The binder covered a surface of the Cytophagales DUF5615 domain-containing protein where a helix and neighboring strands present phenylalanines beside arginines and lysines. All structures and binding effects described here were computed, so they are plausible estimates rather than measurements.

Target sequence: MIELLADENVEGRVIRLLRSEGYTVTSIQETLGGVADETVLKTAVSSATVLLTGDSDFGKLHFQKGHIHSGILFYRLPKITSEEKGQIILRTLRDYSDKLINAFTVVTAKKVRIRKL

Starting minibinder, 88 residues: SRKERIRRRKRRLLEKYKRKYERELRREIAGLSEKDRREIEEEMRNAFDWFIEDYEKYKGDAEVSEEKIERMVEIVAEIIRAIIEDYQ

A model of the two together, with the target as the first chain:
Amino acid sequence: MIELLADENVEGRVIRLLRSEGYTVTSIQETLGGVADETVLKTAVSSATVLLTGDSDFGKLHFQKGHIHSGILFYRLPKITSEEKGQIILRTLRDYSDKLINAFTVVTAKKVRIRKL
Amino acid sequence: SRKERIRRRKRRLLEKYKRKYERELRREIAGLSEKDRREIEEEMRNAFDWFIEDYEKYKGDAEVSEEKIERMVEIVAEIIRAIIEDYQ
Repeated sequence: MIELLADENVEGRVIRLLRSEGYTVTSIQETLGGVADETVLKTAVSSATVLLTGDSDFGKLHFQKGHIHSGILFYRLPKITSEEKGQIILRTLRDYSDKLINAFTVVTAKKVRIRKL
Repeated sequence: SRKERIRRRKRRLLEKYKRKYERELRREIAGLSEKDRREIEEEMRNAFDWFIEDYEKYKGDAEVSEEKIERMVEIVAEIIRAIIEDYQ
């Protein structure tokens, strides 16, 4: 079962929905109040940990330091509610599951794009 | 130095694939309005420039295959394609 590391831009309602559906979600925002603690992040990261981020640029994608992960789920869902974002992300996790590991995935309202890392 | 040679090779390859994907993306937006094309061009420039700077900052001195470098730049192009969907 994949595990999620949510960066500081992922809305609390999204995180709560995913947790209520049984997903292990580690929130960077909750852990450090916005300041990364590499020790906490290292203990949360596993071979099935996918970074969840909703940023439109690469500013928070961590290729090297502090964030070892086994895939990235990037969503770009402007102008919809956090509840709707949560439902779309949940559906993506359910529909693609194992394909999200070791992949860069982009989720928009129109499609899910998956690229192997 | 050896470190400098590795960094220069990485930068050269990053720029090579940036230009490749910028050309592809420009073709993909050719049917949009001039205003929309300008906005997307700005997004492209910002995204690729930021990525190259971040990659160099955090990747260190390890040698990386050309294939891996191309794949990373291709990911930036996929993010731009997601932005393009907002205009369509």

The binder's second helix lay along the target's Phe58, Gly59 and Phe63. Its third helix set isoleucines against the target's Phe104 and acidic side chains against Arg76, Arg113 and Arg115. Each round mutated the current lead, the best binder design so far.

In round 1, Asp54→His/Ala82→Leu was predicted to make the binder a far looser partner. Asp54, on the second helix, had grazed the target's Leu61 and Phe63, while Ala82, on the third, had grazed its Arg76, Val106 and Thr108. The variant could not be placed reliably, and neither mutation could be blamed alone.

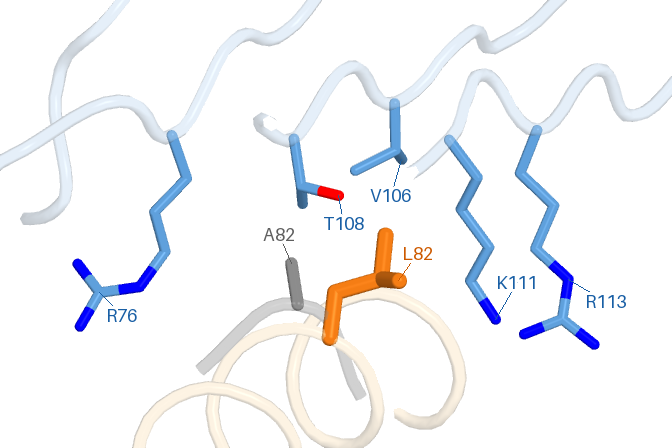
Ala82→Leu near target Arg76, Val106 and Thr108, with the old side chain gray, the new one orange and target residues blue. Only one of the repeated predictions is pictured each time, with dashes for its possible hydrogen bonds; the description keeps to bonds found in a majority of the models.

Val76→Leu, in round 2, was modelled as roughly binding-neutral. The longer third-helix side chain turned a glancing contact with the target's Phe58 into hydrophobic packing, but with no evident benefit, so the starting design remained the lead.

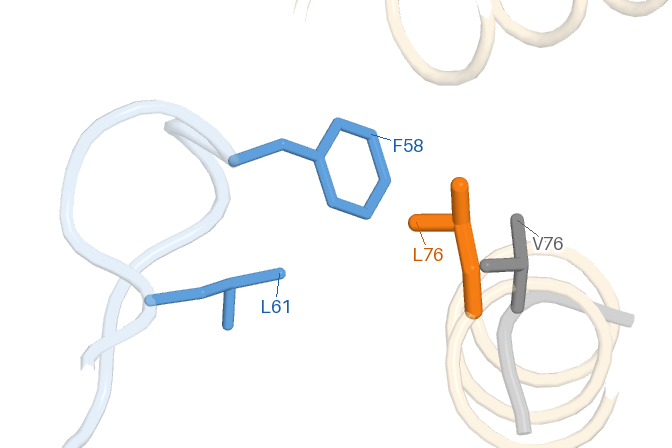
Val76→Leu beside target Phe58 and Leu61.

The computed call for Ala82→Leu alone, in round 3, was a loss. No dependable complex emerged, though leucine may have crowded the target strands that alanine only brushed. The drop was smaller than in round 1, suggesting that His54 had added its own cost there.

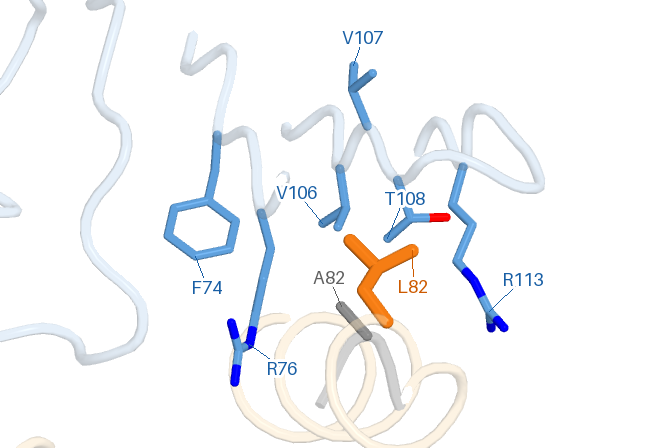
Ala82→Leu laid onto the earlier design's pose, near target Phe74, Arg76, Val106 and Thr108.

For predicted binding, round 4's Glu78→Ser/Glu85→His was severely detrimental. On the third helix, Glu78 had formed salt bridges with the target's Arg113 and Arg115, while Glu85 had paired with Arg113 and hydrogen-bonded to Thr108. The variant's placement was uncertain, but removing both negative charges probably left this basic patch poorly matched.

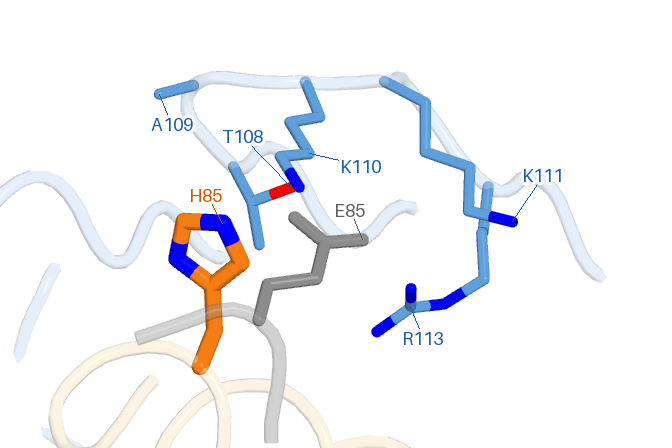
Glu85→His near target Thr108, Lys110 and Arg113.

Round 5 brought Ile75→Met, which raised the expected affinity above the current lead's. Isoleucine had rested on the target's Phe104; methionine kept that contact and also reached Phe63, perhaps because its flexible, unbranched chain fitted better among the rings. The binder's Glu85 also gained a backbone hydrogen bond with target Lys110. Met75 was carried forward.

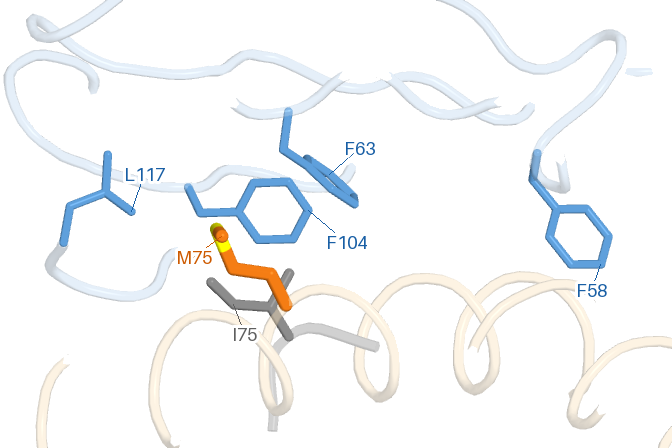
Ile75→Met among target Phe58, Phe63, Phe104 and Leu117.

With Arg71→Lys in round 6, the target was predicted to find the binder an essentially unchanged partner. This third-helix position kept its positive charge and stayed peripheral: arginine had skimmed target Lys116, and lysine skimmed Lys116 and Leu117. Arg71 was retained.

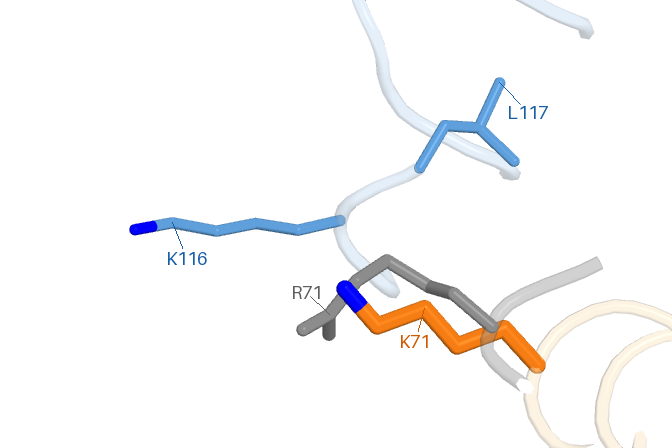
Arg71→Lys beside target Lys116 and Leu117.

Arg71→Trp/Ala82→Tyr, in round 7, was a large loss for modelled binding. In the lead, Arg71 hardly met the target's Lys116, whereas Ala82 sat against its Arg76. No trustworthy arrangement was found for the variant. Crowding by tyrosine would agree with round 3, although tryptophan may have contributed.

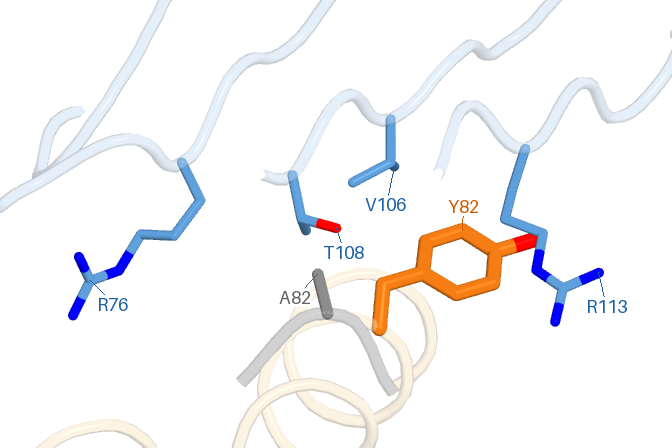
Ala82→Tyr near target Arg76, Val106, Thr108 and Arg113.

In round 8, the predicted verdict on Met75→Gln/Ile79→Val was a loss. Gln75 held the target's Phe104 but lost Phe63, while Val79 touched the same target residues as isoleucine had: Phe58, Leu61, Phe74 and Phe104. A polar amide among aromatic rings, thinner packing by valine, or both could have been responsible.

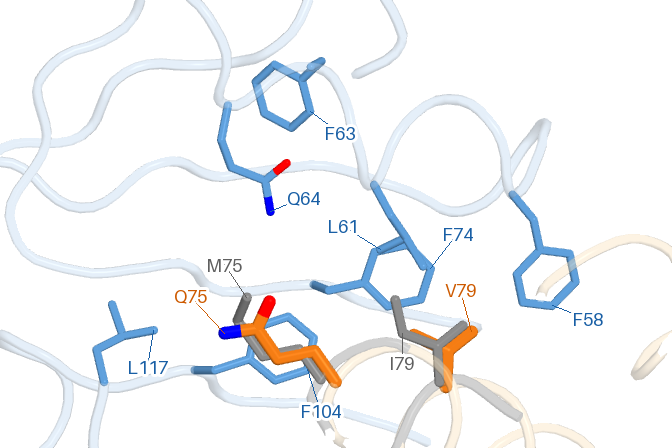
Met75→Gln/Ile79→Val among target Phe58, Phe63, Phe74 and Phe104.

For computed binding, round 9's Trp50→Lys/Met72→Asp was strongly beneficial. On the second helix, Trp50 had lain against the target's Gly59, Leu61 and His62; lysine instead formed a salt bridge with Asp57 in a target loop. On the third, Met72 had lacked a stable contact in the lead, and aspartate lightly met target His62 and Phe63.

The binder's Asp54 and Tyr55 also settled onto target Phe63, although Asp54 approached the like-charged Asp57 and binder Ala47 left target Phe58. The new charge pair and repacking plausibly outweighed those costs. Neither mutation was tested alone, and both entered the lead.

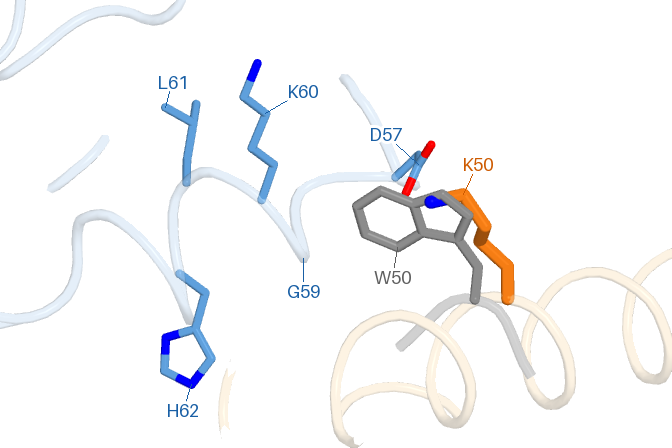
Trp50→Lys near target Asp57, Gly59, Leu61 and His62.

Round 10 introduced Ala47→Lys/Ile83→Val, and predicted affinity rose relative to the current lead. Ala47, on the second helix, had no lasting partner, whereas lysine was long enough to lie against the target's Ser56 and hydrogen-bond to it. Val83 rested on target Arg76, as isoleucine had. Elsewhere, binder Phe51 gained packing with target Gly59 and binder Tyr58 a hydrogen bond to target Gln64, while Met75 left target His62. The added polar contacts may explain the gain, which belonged to the pair. Both mutations were kept.

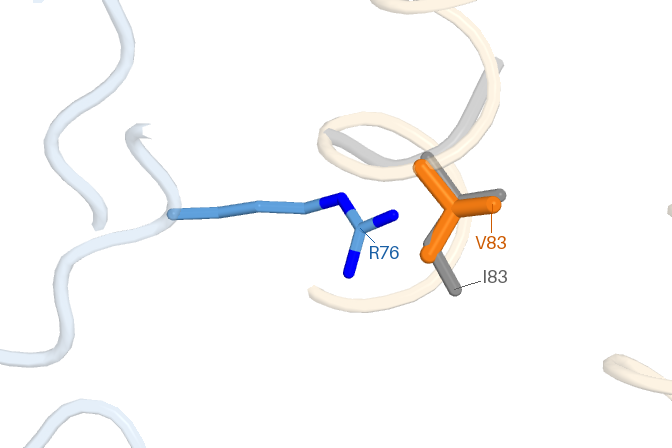
Ile83→Val beside target Arg76.

Engineering in Asp54→Leu, in round 11, gave a looser partner in the prediction. Leucine removed the close approach of like charges at target Asp57, kept contact with Gly59 and Phe63, and added Lys60. However, the binder's Lys50 lost its salt bridge, and its Phe51 left target Phe58 and Gly59. Relieving an apparent repulsion seemed to cost more in neighboring contacts than it returned.

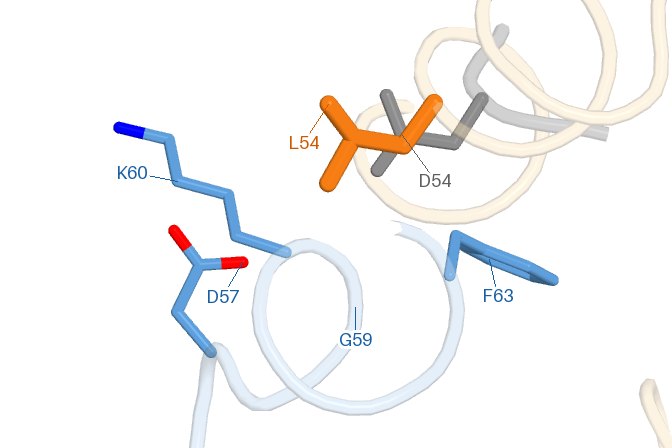
Asp54→Leu near target Asp57, Gly59, Lys60 and Phe63.

Met75→Arg/Asp86→Lys, in round 12, was a heavy loss for expected binding. Met75 had nestled against the target's Phe58, Phe104 and Leu117, and Asp86, near the end of the third helix, had paired with its Arg76. The complex could not be modelled with confidence, but burying a charge and reversing a salt-bridge partner were both likely penalties.

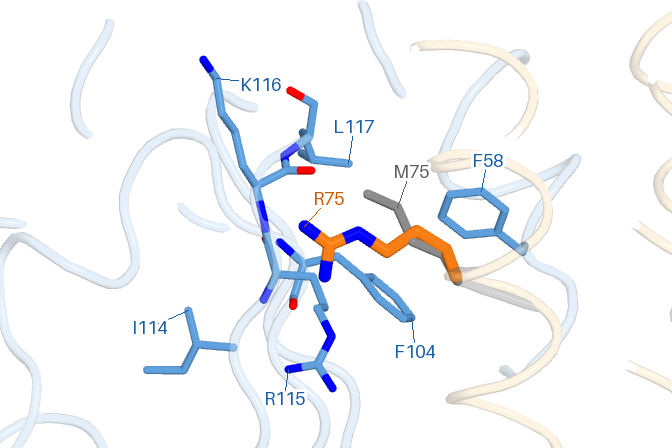
Met75→Arg laid onto the earlier design's pose, among target Phe58, Phe104 and Leu117.

The modelled call for round 13's Met75→Leu/Asp86→Lys was a loss. Leucine preserved methionine's contacts and added target Arg115, but Lys86 faced target Arg76 with a like charge, and binder Asp72 lost the hydrogen bond it had made to target His62 in the lead. Repulsion was the likelier cause, though it was not isolated. Since round 12 shared Lys86, this milder drop suggested that position 75 tolerated leucine better than arginine.

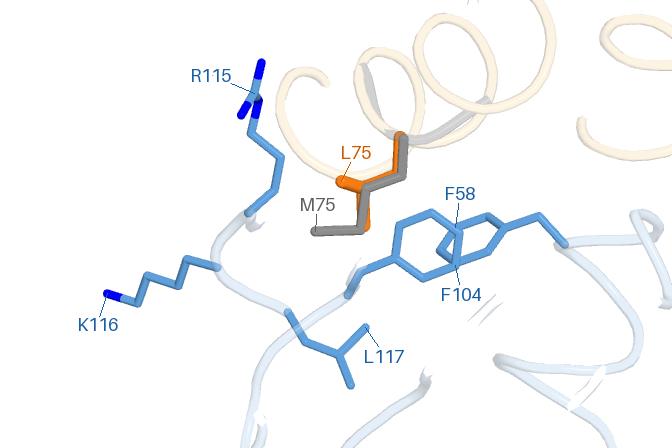
Met75→Leu among target Phe58, Phe104, Arg115 and Leu117.

For binding as computed in round 14, Lys68→Leu/Ile79→Asn was highly detrimental. Lys68, early in the third helix, had only brushed target His62 and Leu117, and leucine found no consistent contact. Ile79 had spanned the target's Ser56, Phe58, Phe74 and Phe104, of which asparagine kept just Phe74. A polar group in this aromatic cluster probably did most of the damage.

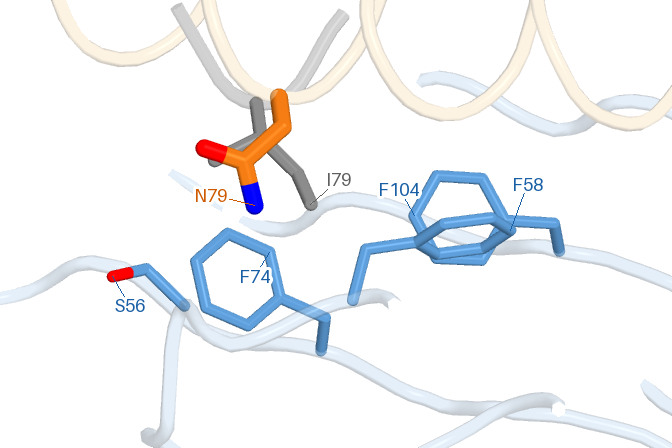
Ile79→Asn among target Ser56, Phe58, Phe74 and Phe104.

Round 15 tested Tyr55→Ile/Asp72→Leu, which lowered predicted affinity. Ile55, like the tyrosine, leaned on the target's Phe63, and Leu72 joined it there at the expense of the hydrogen bond to His62. The binder's Phe51 and Asp54 also lost packing against the target helix, so the extra hydrophobic contact may have unsettled the surrounding fit.

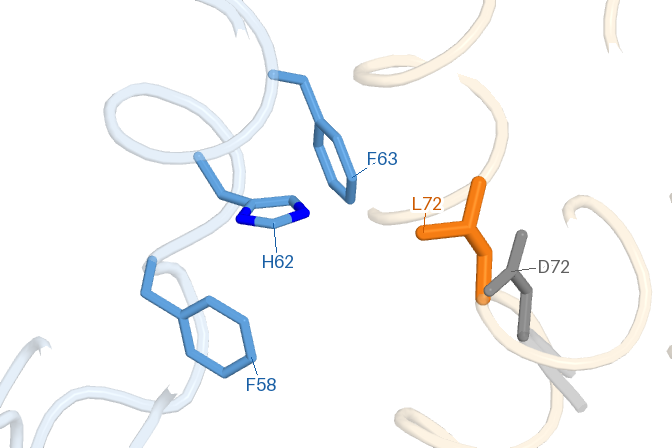
Asp72→Leu near target Phe58, His62 and Phe63.

With Arg71→Phe/Ile79→Phe in round 16, the binder was expected to be a much looser partner. Phe71 lay against target Arg115, Lys116 and Leu117, where arginine had made only light contact. But Phe79 lost isoleucine's contact with target Phe104, and binder Met75 came away from target Phe58 and Leu117. The rigid ring at 79 may have been too bulky for the cluster.

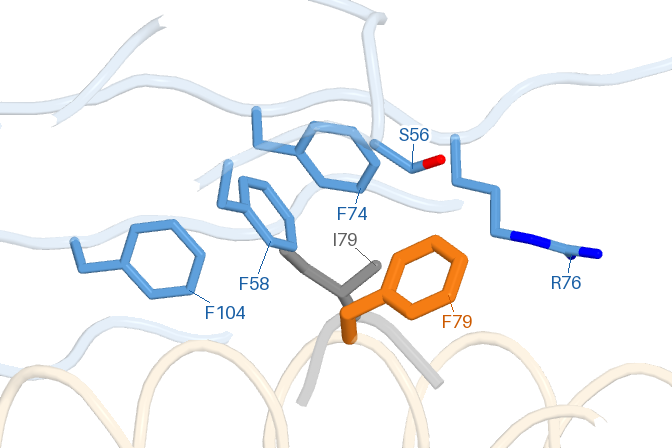
Ile79→Phe among target Ser56, Phe58, Phe74 and Phe104.

Ala82→Leu, applied to the current lead in round 17, was a large predicted loss for binding. Alanine had touched the target's Arg76, and leucine added Phe74 and Val106. Meanwhile, binder Glu78 lost its salt bridge to target Arg113, and binder Lys47 and Ile79 lost packing with target Ser56. The larger side chain appeared to act as a wedge.

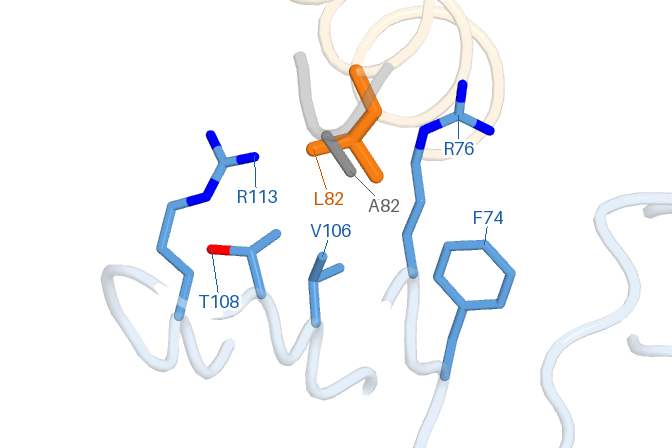
Ala82→Leu near target Phe74, Arg76, Val106 and Arg113.

The best design overall was the lead from round 10, carrying Ala47→Lys/Trp50→Lys/Met72→Asp/Ile75→Met/Ile83→Val. It ranked far above the start in predicted binding, with a confidently modelled interface.

Its sequence: SRKERIRRRKRRLLEKYKRKYERELRREIAGLSEKDRREIEEEMRNKFDKFIEDYEKYKGDAEVSEEKIERDVEMVAEIIRAVIEDYQ

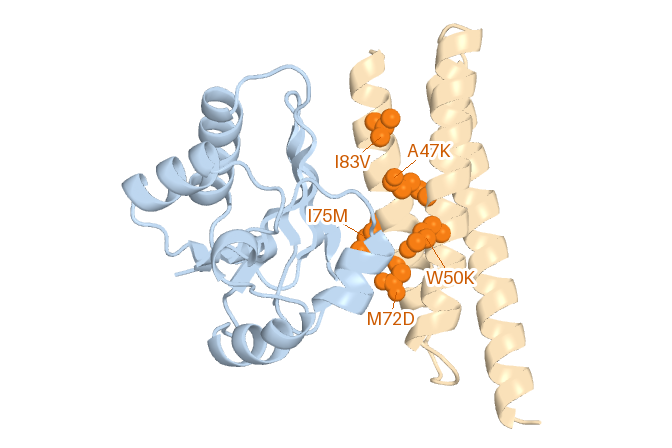
The whole final complex, with the target pale blue, the binder pale orange and side chains that differ from the start as orange spheres.

Against this target, the predictions favored a hydrophobic center, with the binder's flexible Met75 and branched Ile79 against the target's Phe58, Phe74 and Phe104 cluster, and the binder's aromatic Phe51, Tyr55 and Tyr58 around target Phe63. They favored acidic side chains at binder positions 74, 78, 85 and 86, facing the basic strands. Along the target's loop and helix, the preferred design had lysines at 47 and 50 reaching target Ser56 and Asp57, and aspartates at 54 and 72. Binder position 82 did best as a small alanine, while conservative changes at 71 and 76 made little difference. The changes to avoid were bulk at 82 and leucine at 54 and, on the less direct evidence of paired mutations, polar or charged residues at 75, polar or aromatic ones at 79, and loss of the acids facing the target's arginines.